# Mutating a nanobody against a rhodanese domain-containing protein

A phenylalanine, the only aromatic residue in the site, sits on a helix among lysines, glutamates and a few nonpolar neighbours. This mostly helical surface belongs to the target, a rhodanese domain-containing protein from Bacteria candidate phyla. All structures and outcomes here were computed, and none was confirmed by experiment.

Target sequence: MKPKDLKSKITNKEEFILLDVREREEFEPENTIPGAQNMPMGKVFLEAAKGNLPKDKKIITICKKGGRCEIVARELEKKGYDIEHLEGGIDAWKEEAS

Starting nanobody: QVQLQESGGGLVQAGGSLRLSCAASGSILSNSDVGWYRQAPGKEREFVAAISRSGETEYADSVKGRFTISRDNAKNTVYLQMNSLKPEDTAVYYCAVDLYDDDPGFYWGQGTQVTVSS

The two are predicted to dock like this:
Amino acid sequence: MKPKDLKSKITNKEEFILLDVREREEFEPENTIPGAQNMPMGKVFLEAAKGNLPKDKKIITICKKGGRCEIVARELEKKGYDIEHLEGGIDAWKEEAS
Amino acid sequence: QVQLQESGGGLVQAGGSLRLSCAASGSILSNSDVGWYRQAPGKEREFVAAISRSGETEYADSVKGRFTISRDNAKNTVYLQMNSLKPEDTAVYYCAVDLYDDDPGFYWGQGTQVTVSS
């Protein structure tokens, strides 16, 4: 999805899970999108293998430029998750918000 | 401090096989979720396979049917058996571990090179 689509979901208070798939060292509450929880890309796949990620809720993945989160979204979509990545990542989000 | 060591990489011809090993000191791998990932030059690191501490496995579609992840708790080692290798499998392969008891508990190994020639 594009940054404006995510902004609309937040504004409309839609229910979704927001995963920041960057490494822990990259993540601060101040440098992500409000409401995001940090789960590094490798850990997302481990949690999925255990069945610990919901398939009945929308998941949106974010990272810095959109590459890592796209990989996560594409692989998990093949496994039946309702999942999308943020196109252009946090960098594109910050540009849209400014 | 968690220390993971991958081994078993090398040069192999297409159609060949390799078995990668991920080892750690102590018994940390027997109590953890473990994954294999790979990174080709100029690309993002991508998921290959995972095994949970209860033995549940998951594979990327690109390797399903060719690669098998397994765990030997007696040796505190996780393996990745790679069969029918293709040039597209050429990458540095990393193991990673999620330790439930530590926050944060996710750690990467140093990587082992796999090169598949045509």
């Amino acid at each position: 999805m594009k940054p404006k689509d995510l902004k609309s979901k937040i504004t409309n208070k839609e229910e979704f899970i927001l995963l920041d798939v960057r490494e822990r060292e990259e993540f601060e509450p101040e440098n992500t999108i409000p409401g995001a929880q940090n789960m590094p890309m490798g850990k997302v796949f481990l949690e999925a293998a255990k069945g610990n990620l919901p398939k009945d809720k929308k998941i949106i993945t974010i990272c810095k430029k959109g590459g890592r989160c796209e990989i996560v979204a594409r692989e998990l979509e093949k496994k039946g998750y309702d999942i999308e990545h943020l196109e252009g990542g946090i960098d594109a989000w910050k540009e849209e918000a400014s | 401090q968690v220390q993971l060591q991958e081994s078993g990489g090398g040069l192999v011809q297409a159609g060949g096989s390799l078995r990668l090993s991920c080892a750690a000191s102590g018994s940390i791998l027997s109590n953890s979720d473990v994954g294999w990932y790979r990174q080709a030059p100029g690309k993002e690191r991508e998921f290959v396979a995972a095994i949970s501490r209860s033995g549940e496995t998951e594979y990327a579609d690109s390797v399903k049917g060719r690669f098998t992840i397994s765990r030997d708790n007696a040796k505190n080692t996780v393996y990745l058996q790679m069969n029918s290798l293709k040039p597209e499998d050429t990458a540095v392969y990393y193991c990673a571990v999620d330790l439930y008891d530590d926050d944060p508990g996710f750690y990467w190994g140093q990587g082992t090179q796999v090169t598949v020639s045509s």

Residues are numbered sequentially along each chain, without an antibody numbering scheme. Every mutation was in the binder, and each round was compared with the current lead, initially the starting nanobody.

## Round 1: D98F, Y100F, F106E

The D98F, Y100F, F106E variant's predicted grip on the target was far looser than before. In the binder's CDR3, Asp98 had formed a salt bridge with target Lys43, Tyr100 had hydrogen-bonded to Lys50, and Phe106 had rested against Gly42, Lys43 and Leu46. The variant could not be placed reliably, and with all three side chains changed, no single cause stood out.

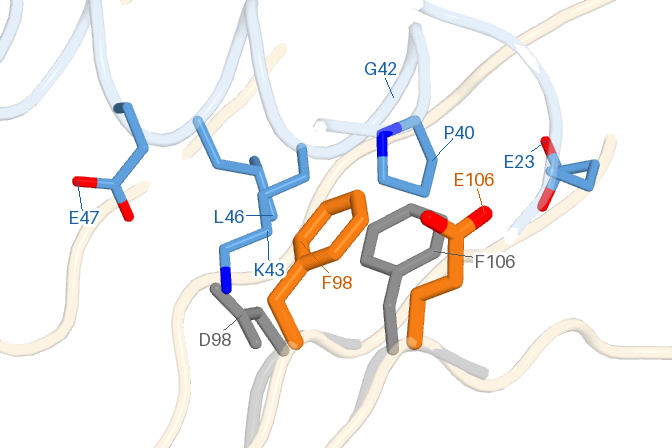
F106E and D98F near target Gly42, Lys43, Leu46 and Glu47, with old side chains gray, new ones orange and target residues blue. Dashes in these pictures mark polar contacts in a single prediction; a bond that most other predictions lack is treated as absent in the text.

## Round 2: R53S, E58D

Here is what R53S and E58D did: they raised predicted affinity greatly. CDR2 position 53 had no lasting target contact as arginine or serine. The shorter Asp58 kept the glutamate's contact with target Ala49 and its salt bridge to Lys79, while binder Asp61 lost its own bridge to that lysine. These contacts did not explain the gain. The pair became the current lead.

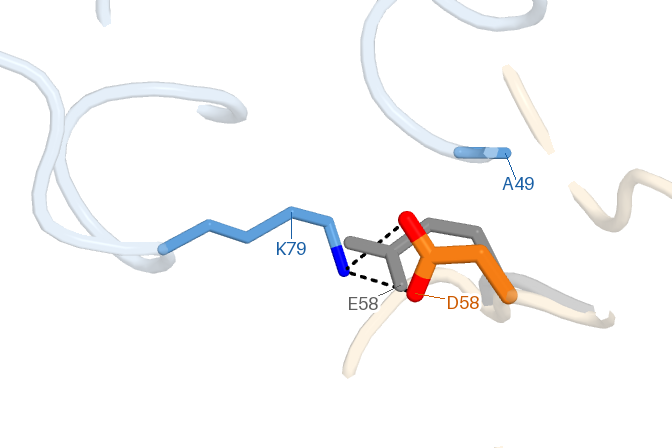
E58D beside target Ala49 and Lys79.

## Round 3: D33Y, Y59T

With D33Y and Y59T made, the binder was predicted to bind far worse. Asp33 in CDR1 had touched target Leu46 and formed a salt bridge with Lys50, and the backbone of Tyr59 in CDR2 had hydrogen-bonded to Lys79. No dependable binding arrangement emerged. Losing the charge opposite Lys50 was a plausible cause, though Y59T could have contributed.

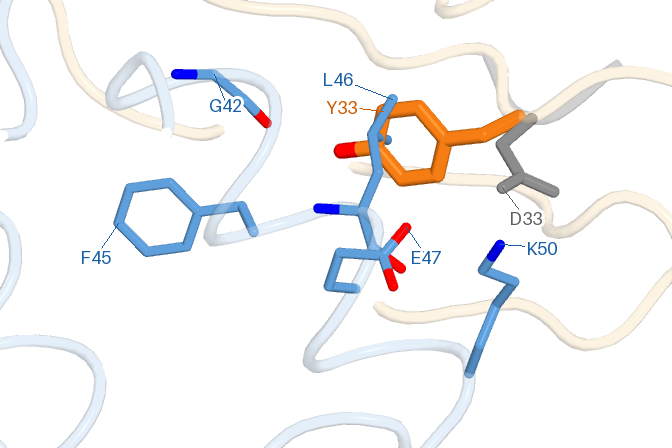
D33Y near target Leu46, Glu47 and Lys50.

## Round 4: S52T, D98N, Y100K

S52T, D98N and Y100K, placed in the current lead, left predicted binding about where it was. In CDR2, Thr52 added target Ala49 to the serine's contact with Lys50, while binder Asp58 lost touch with Ala49. Asn98 gave up the Lys43 salt bridge but stayed against that residue, reached Leu46 and hydrogen-bonded to Glu47, a like-charged neighbour of the old aspartate. Lys100 lost the tyrosine's faint contacts with Glu47 and Lys50. Gains and losses may have cancelled, and the lead stayed.

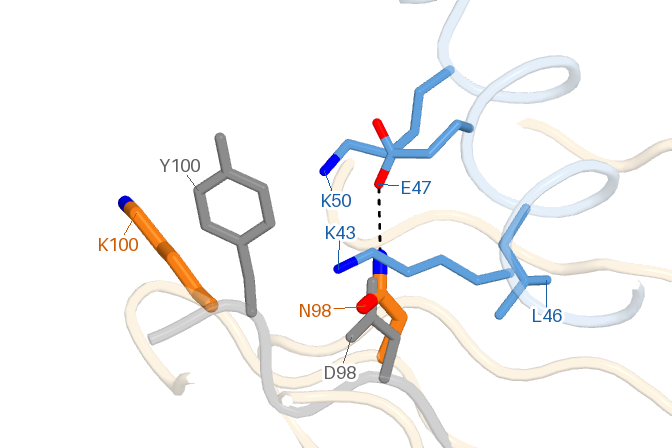
D98N and Y100K near target Lys43, Leu46, Glu47 and Lys50.

## Round 5: G35S, S52P, Y59G

The G35S, S52P, Y59G variant's modelled hold on the target was much looser, and its position was uncertain. Gly35 in CDR1 had grazed target Leu46, Ser52 had met Lys50, and Tyr59 had bonded to Lys79 through its backbone. Proline restricts a backbone and glycine frees it, so CDR2 may have changed shape.

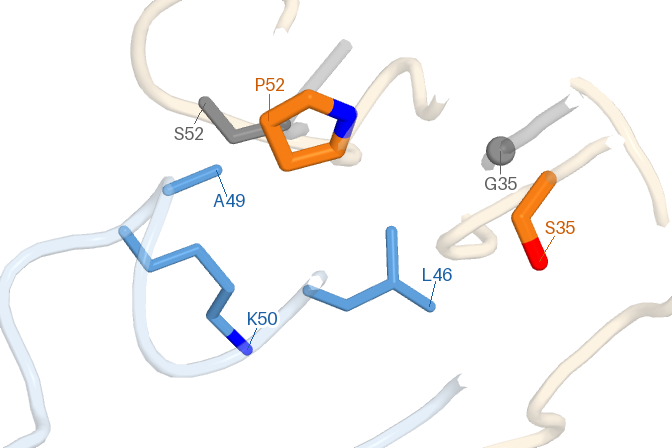
S52P and G35S near target Leu46, Ala49 and Lys50.

## Round 6: S52T

S52T alone raised predicted affinity. Threonine again touched both Ala49 and Lys50 of the target, where serine had reached only Lys50, and binder Asp58 again left Ala49. The extra methyl group probably filled a small space against the helix. This also suggested that D98N and Y100K together had offset the benefit in round 4. S52T was carried forward.

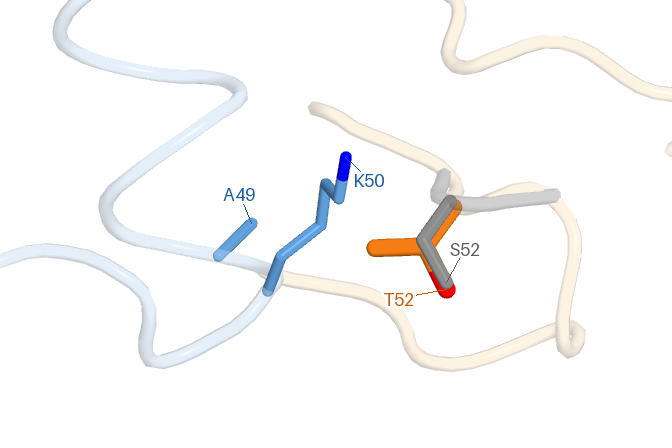
S52T beside target Ala49 and Lys50.

## Round 7: V34I, Y100P, D103A

Given V34I, Y100P and D103A, the binder was expected to bind about equally well. CDR1 position 34 only brushed target Leu46 with either side chain, and CDR3 position 103 had no regular partner. Tyr100 hydrogen-bonded to Glu47 and Lys50 in the current lead, and proline lost those bonds, which suggested they were dispensable. The mutations were not kept.

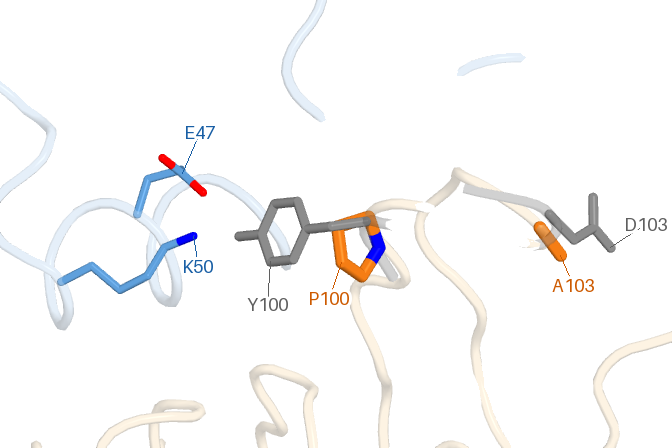
Y100P and D103A, with target Glu47 and Lys50.

## Round 8: T52D

Introducing T52D shifted predicted binding very unfavorably, leaving no trustworthy model of the complex. Thr52 had fitted against target Ala49 and Lys50. An acid near a lysine might look attractive, but binder Asp33 already paired with Lys50. Aspartate probably traded a useful nonpolar contact for a charge that was costly to bury.

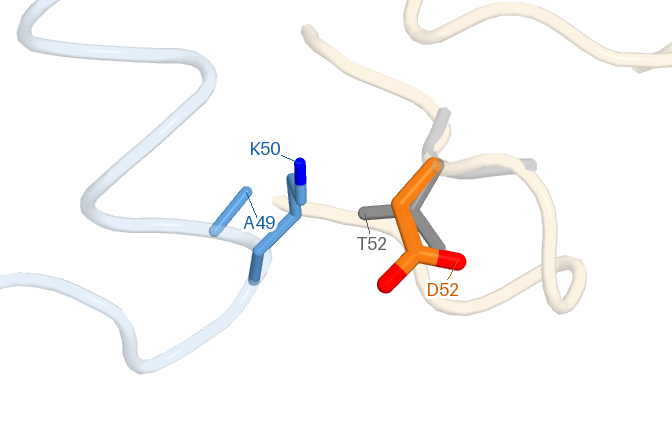
T52D near target Ala49 and Lys50.

## Round 9: Y59T, D98N, F106L

The Y59T, D98N, F106L variant's computed grip was far weaker, with no well-defined placement. The mutations altered the binder residues that had bonded to target Lys79, bridged to Lys43 and covered the Gly42 to Leu46 patch. D98N had been tolerated in round 4's combination, so suspicion fell more on the other two.

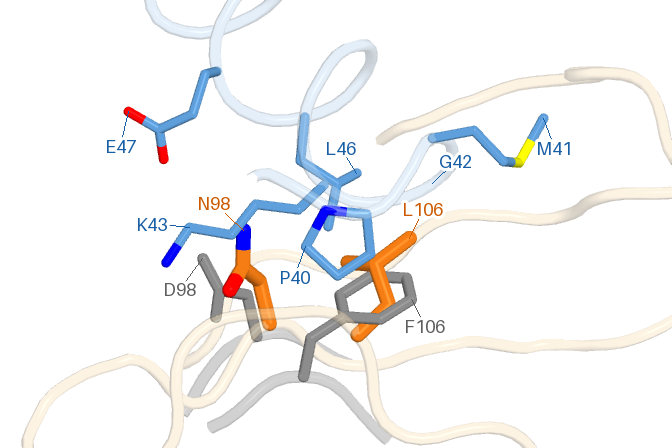
F106L and D98N near target Gly42, Lys43, Leu46 and Glu47.

## Round 10: E56M, F106I

The effect of E56M and F106I was to lower predicted affinity. CDR2 position 56 skimmed target Ala49 before and after. Ile106 kept Gly42 but lost the phenylalanine's reach to Lys43 and Leu46, and binder Trp108 lost target Met41. New contacts from binder Asp58 to Lys79 and Pro104 to Arg24 did not compensate. A smaller, branched side chain probably covered the helix less well than a flat ring.

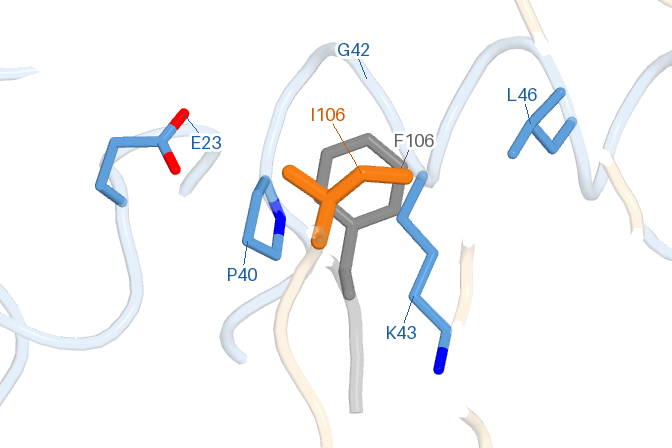
F106I near target Gly42, Lys43 and Leu46.

## Round 11: D33E, Y59E, D98Y

Once D33E, Y59E and D98Y were made, the binder was predicted to bind much worse and could not be positioned with confidence. Tyr98 removed the charge that had paired with target Lys43. Glu33 kept the charge facing Lys50 but lengthened the side chain, and Glu59 replaced the residue whose backbone had bonded to Lys79. Their effects could not be separated.

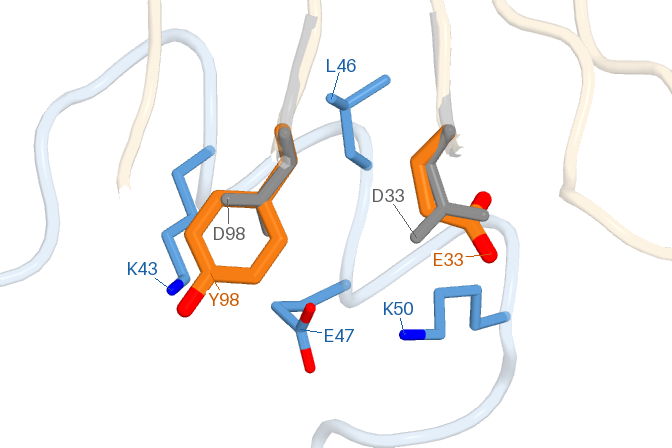
D98Y and D33E near target Lys43, Leu46, Glu47 and Lys50.

## Round 12: D103A

D103A on its own left modelled binding essentially where it was. Neither aspartate nor alanine engaged the target consistently from this CDR3 position, so the charge seemed to matter little. The current lead remained.

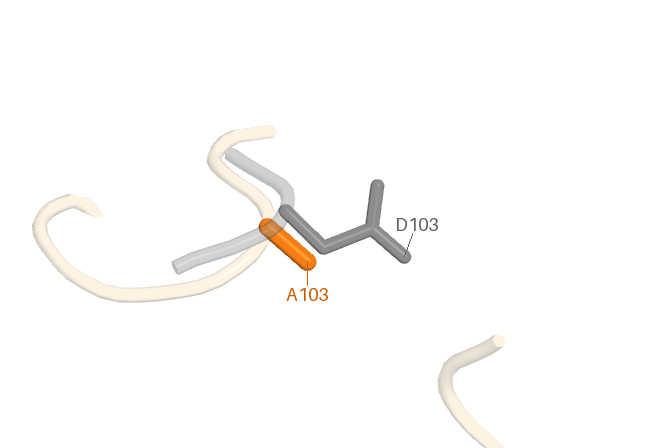
D103A, with no target residue close enough to be drawn.

## Round 13: N31D, T52Y, Y100P

The N31D, T52Y, Y100P variant's predicted grip was far looser. CDR1 position 31 stayed clear of the target, and Pro100 again lost the bonds to Glu47 and Lys50. Tyr52 still touched Ala49 and Lys50, but binder Tyr59 lost its backbone bond to Lys79 and Trp108 lost Met41. Since Y100P had been tolerated in round 7, the bulky ring at 52 was the likelier cause, perhaps by shifting the binder.

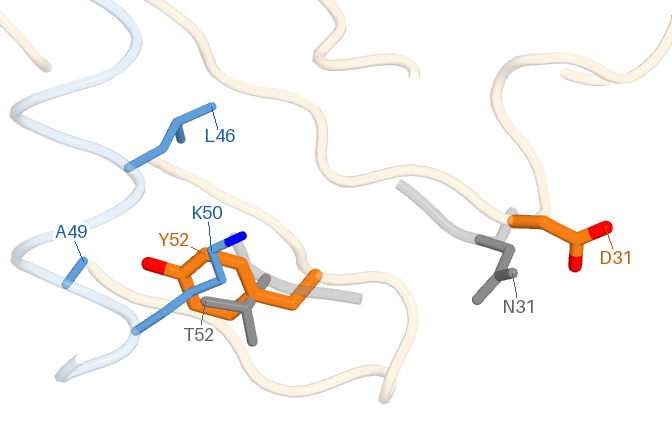
T52Y and N31D, with target Leu46, Ala49 and Lys50.

## Round 14: E56A

E56A kept predicted affinity roughly unchanged. Glu56 had made only glancing contact with target Ala49, and alanine gave that up at no apparent cost. The lead did not change.

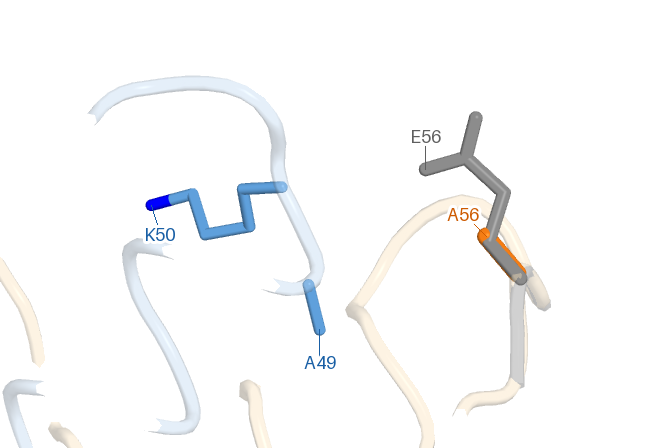
E56A near target Ala49 and Lys50.

## Round 15: F106E

With F106E alone, the binder was expected to bind far worse, and no credible complex was obtained. The ring of Phe106 had lain over target Gly42, Lys43 and Leu46. Glycine leaves a helix surface open to a broad nonpolar group, which glutamate probably could not supply, even with a lysine nearby. This mutation could by itself have accounted for round 1.

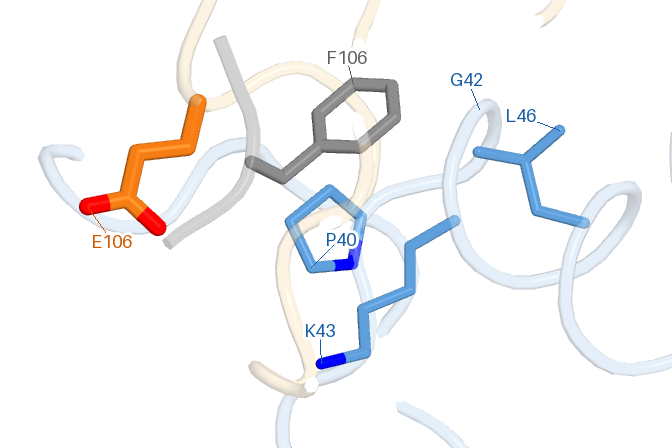
F106E near target Pro40, Gly42, Lys43 and Leu46.

## Round 16: E56A, Y100P, D103A

Placed together in the current lead, E56A, Y100P and D103A shifted predicted binding favorably. The slight contact with target Ala49 and the hydrogen bonds to Glu47 and Lys50 disappeared, and none of the new side chains held a stable target contact. E56A and D103A had each been neutral alone. Proline may have stiffened CDR3, but the contacts did not explain the gain. All three were carried forward.

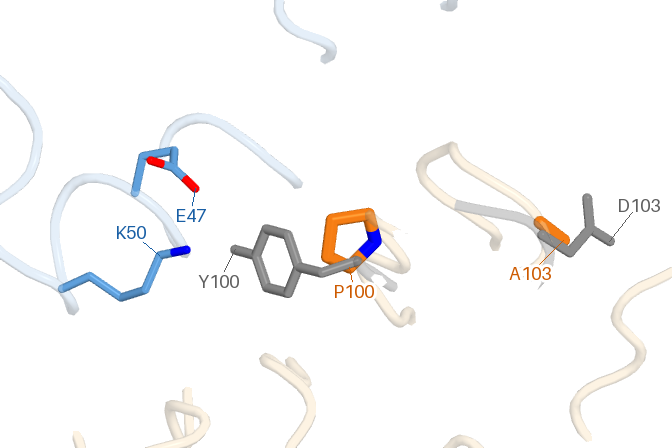
Y100P and D103A, with target Glu47 and Lys50.

## Round 17: D33Y, D58G

The D33Y, D58G variant's computed grip was much looser, and its placement was unreliable. Asp33 had formed a salt bridge with target Lys50, and Asp58 with Lys79. Neither tyrosine nor glycine could offer that charge, though the share of each in the loss was unknown.

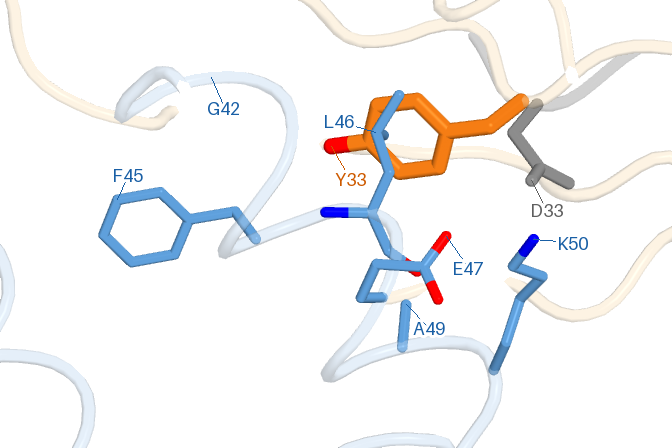
D33Y near target Leu46, Glu47, Ala49 and Lys50.

## The final design and what the target wants

The best design came from round 16 and carried S52T, R53S, E56A, E58D, Y100P and D103A. It had a confidently modelled interface and was predicted to bind far better than the start.

Final nanobody: QVQLQESGGGLVQAGGSLRLSCAASGSILSNSDVGWYRQAPGKEREFVAAITSSGATDYADSVKGRFTISRDNAKNTVYLQMNSLKPEDTAVYYCAVDLPDDAPGFYWGQGTQVTVSS

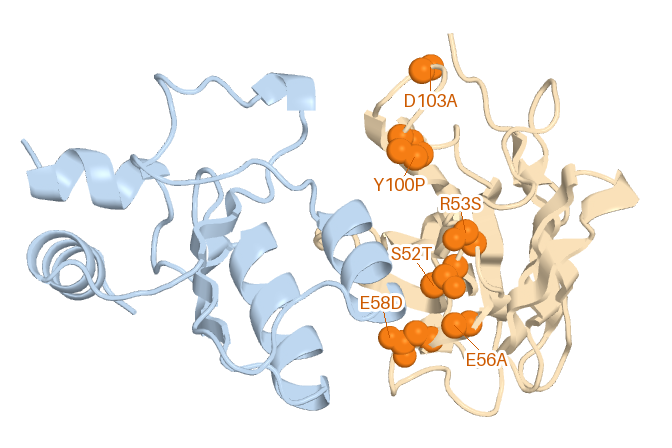
The final complex, with the target pale blue, the binder pale orange and side chains that differ from the start as orange spheres.

The predictions favored a broad aromatic side chain at binder position 106, over target Gly42, Lys43 and Leu46, and a small threonine at 52, against Ala49 and Lys50. The best design also set Asp33, Asp58 and Asp98 opposite target Lys50, Lys79 and Lys43, although none was tested alone and Asn98 was tolerated in one combination. Tyr59 held Lys79 through its backbone.

Framework residues, never mutated, completed the interface: binder Tyr37 met target Met41 and Gly42, Phe47 met Phe45, Glu44 lay along Gly67, Arg68 and Ile71, and Trp108 hydrogen-bonded to Glu23. Binder positions 53, 56, 100 and 103 needed no direct contact.

The predictions argued most clearly against an acid at 52 or 106. Less certainly, since these came only in combinations, they disfavored proline or tyrosine at 52, aliphatic side chains at 106, aromatics at 98, and replacing Asp33 or Tyr59.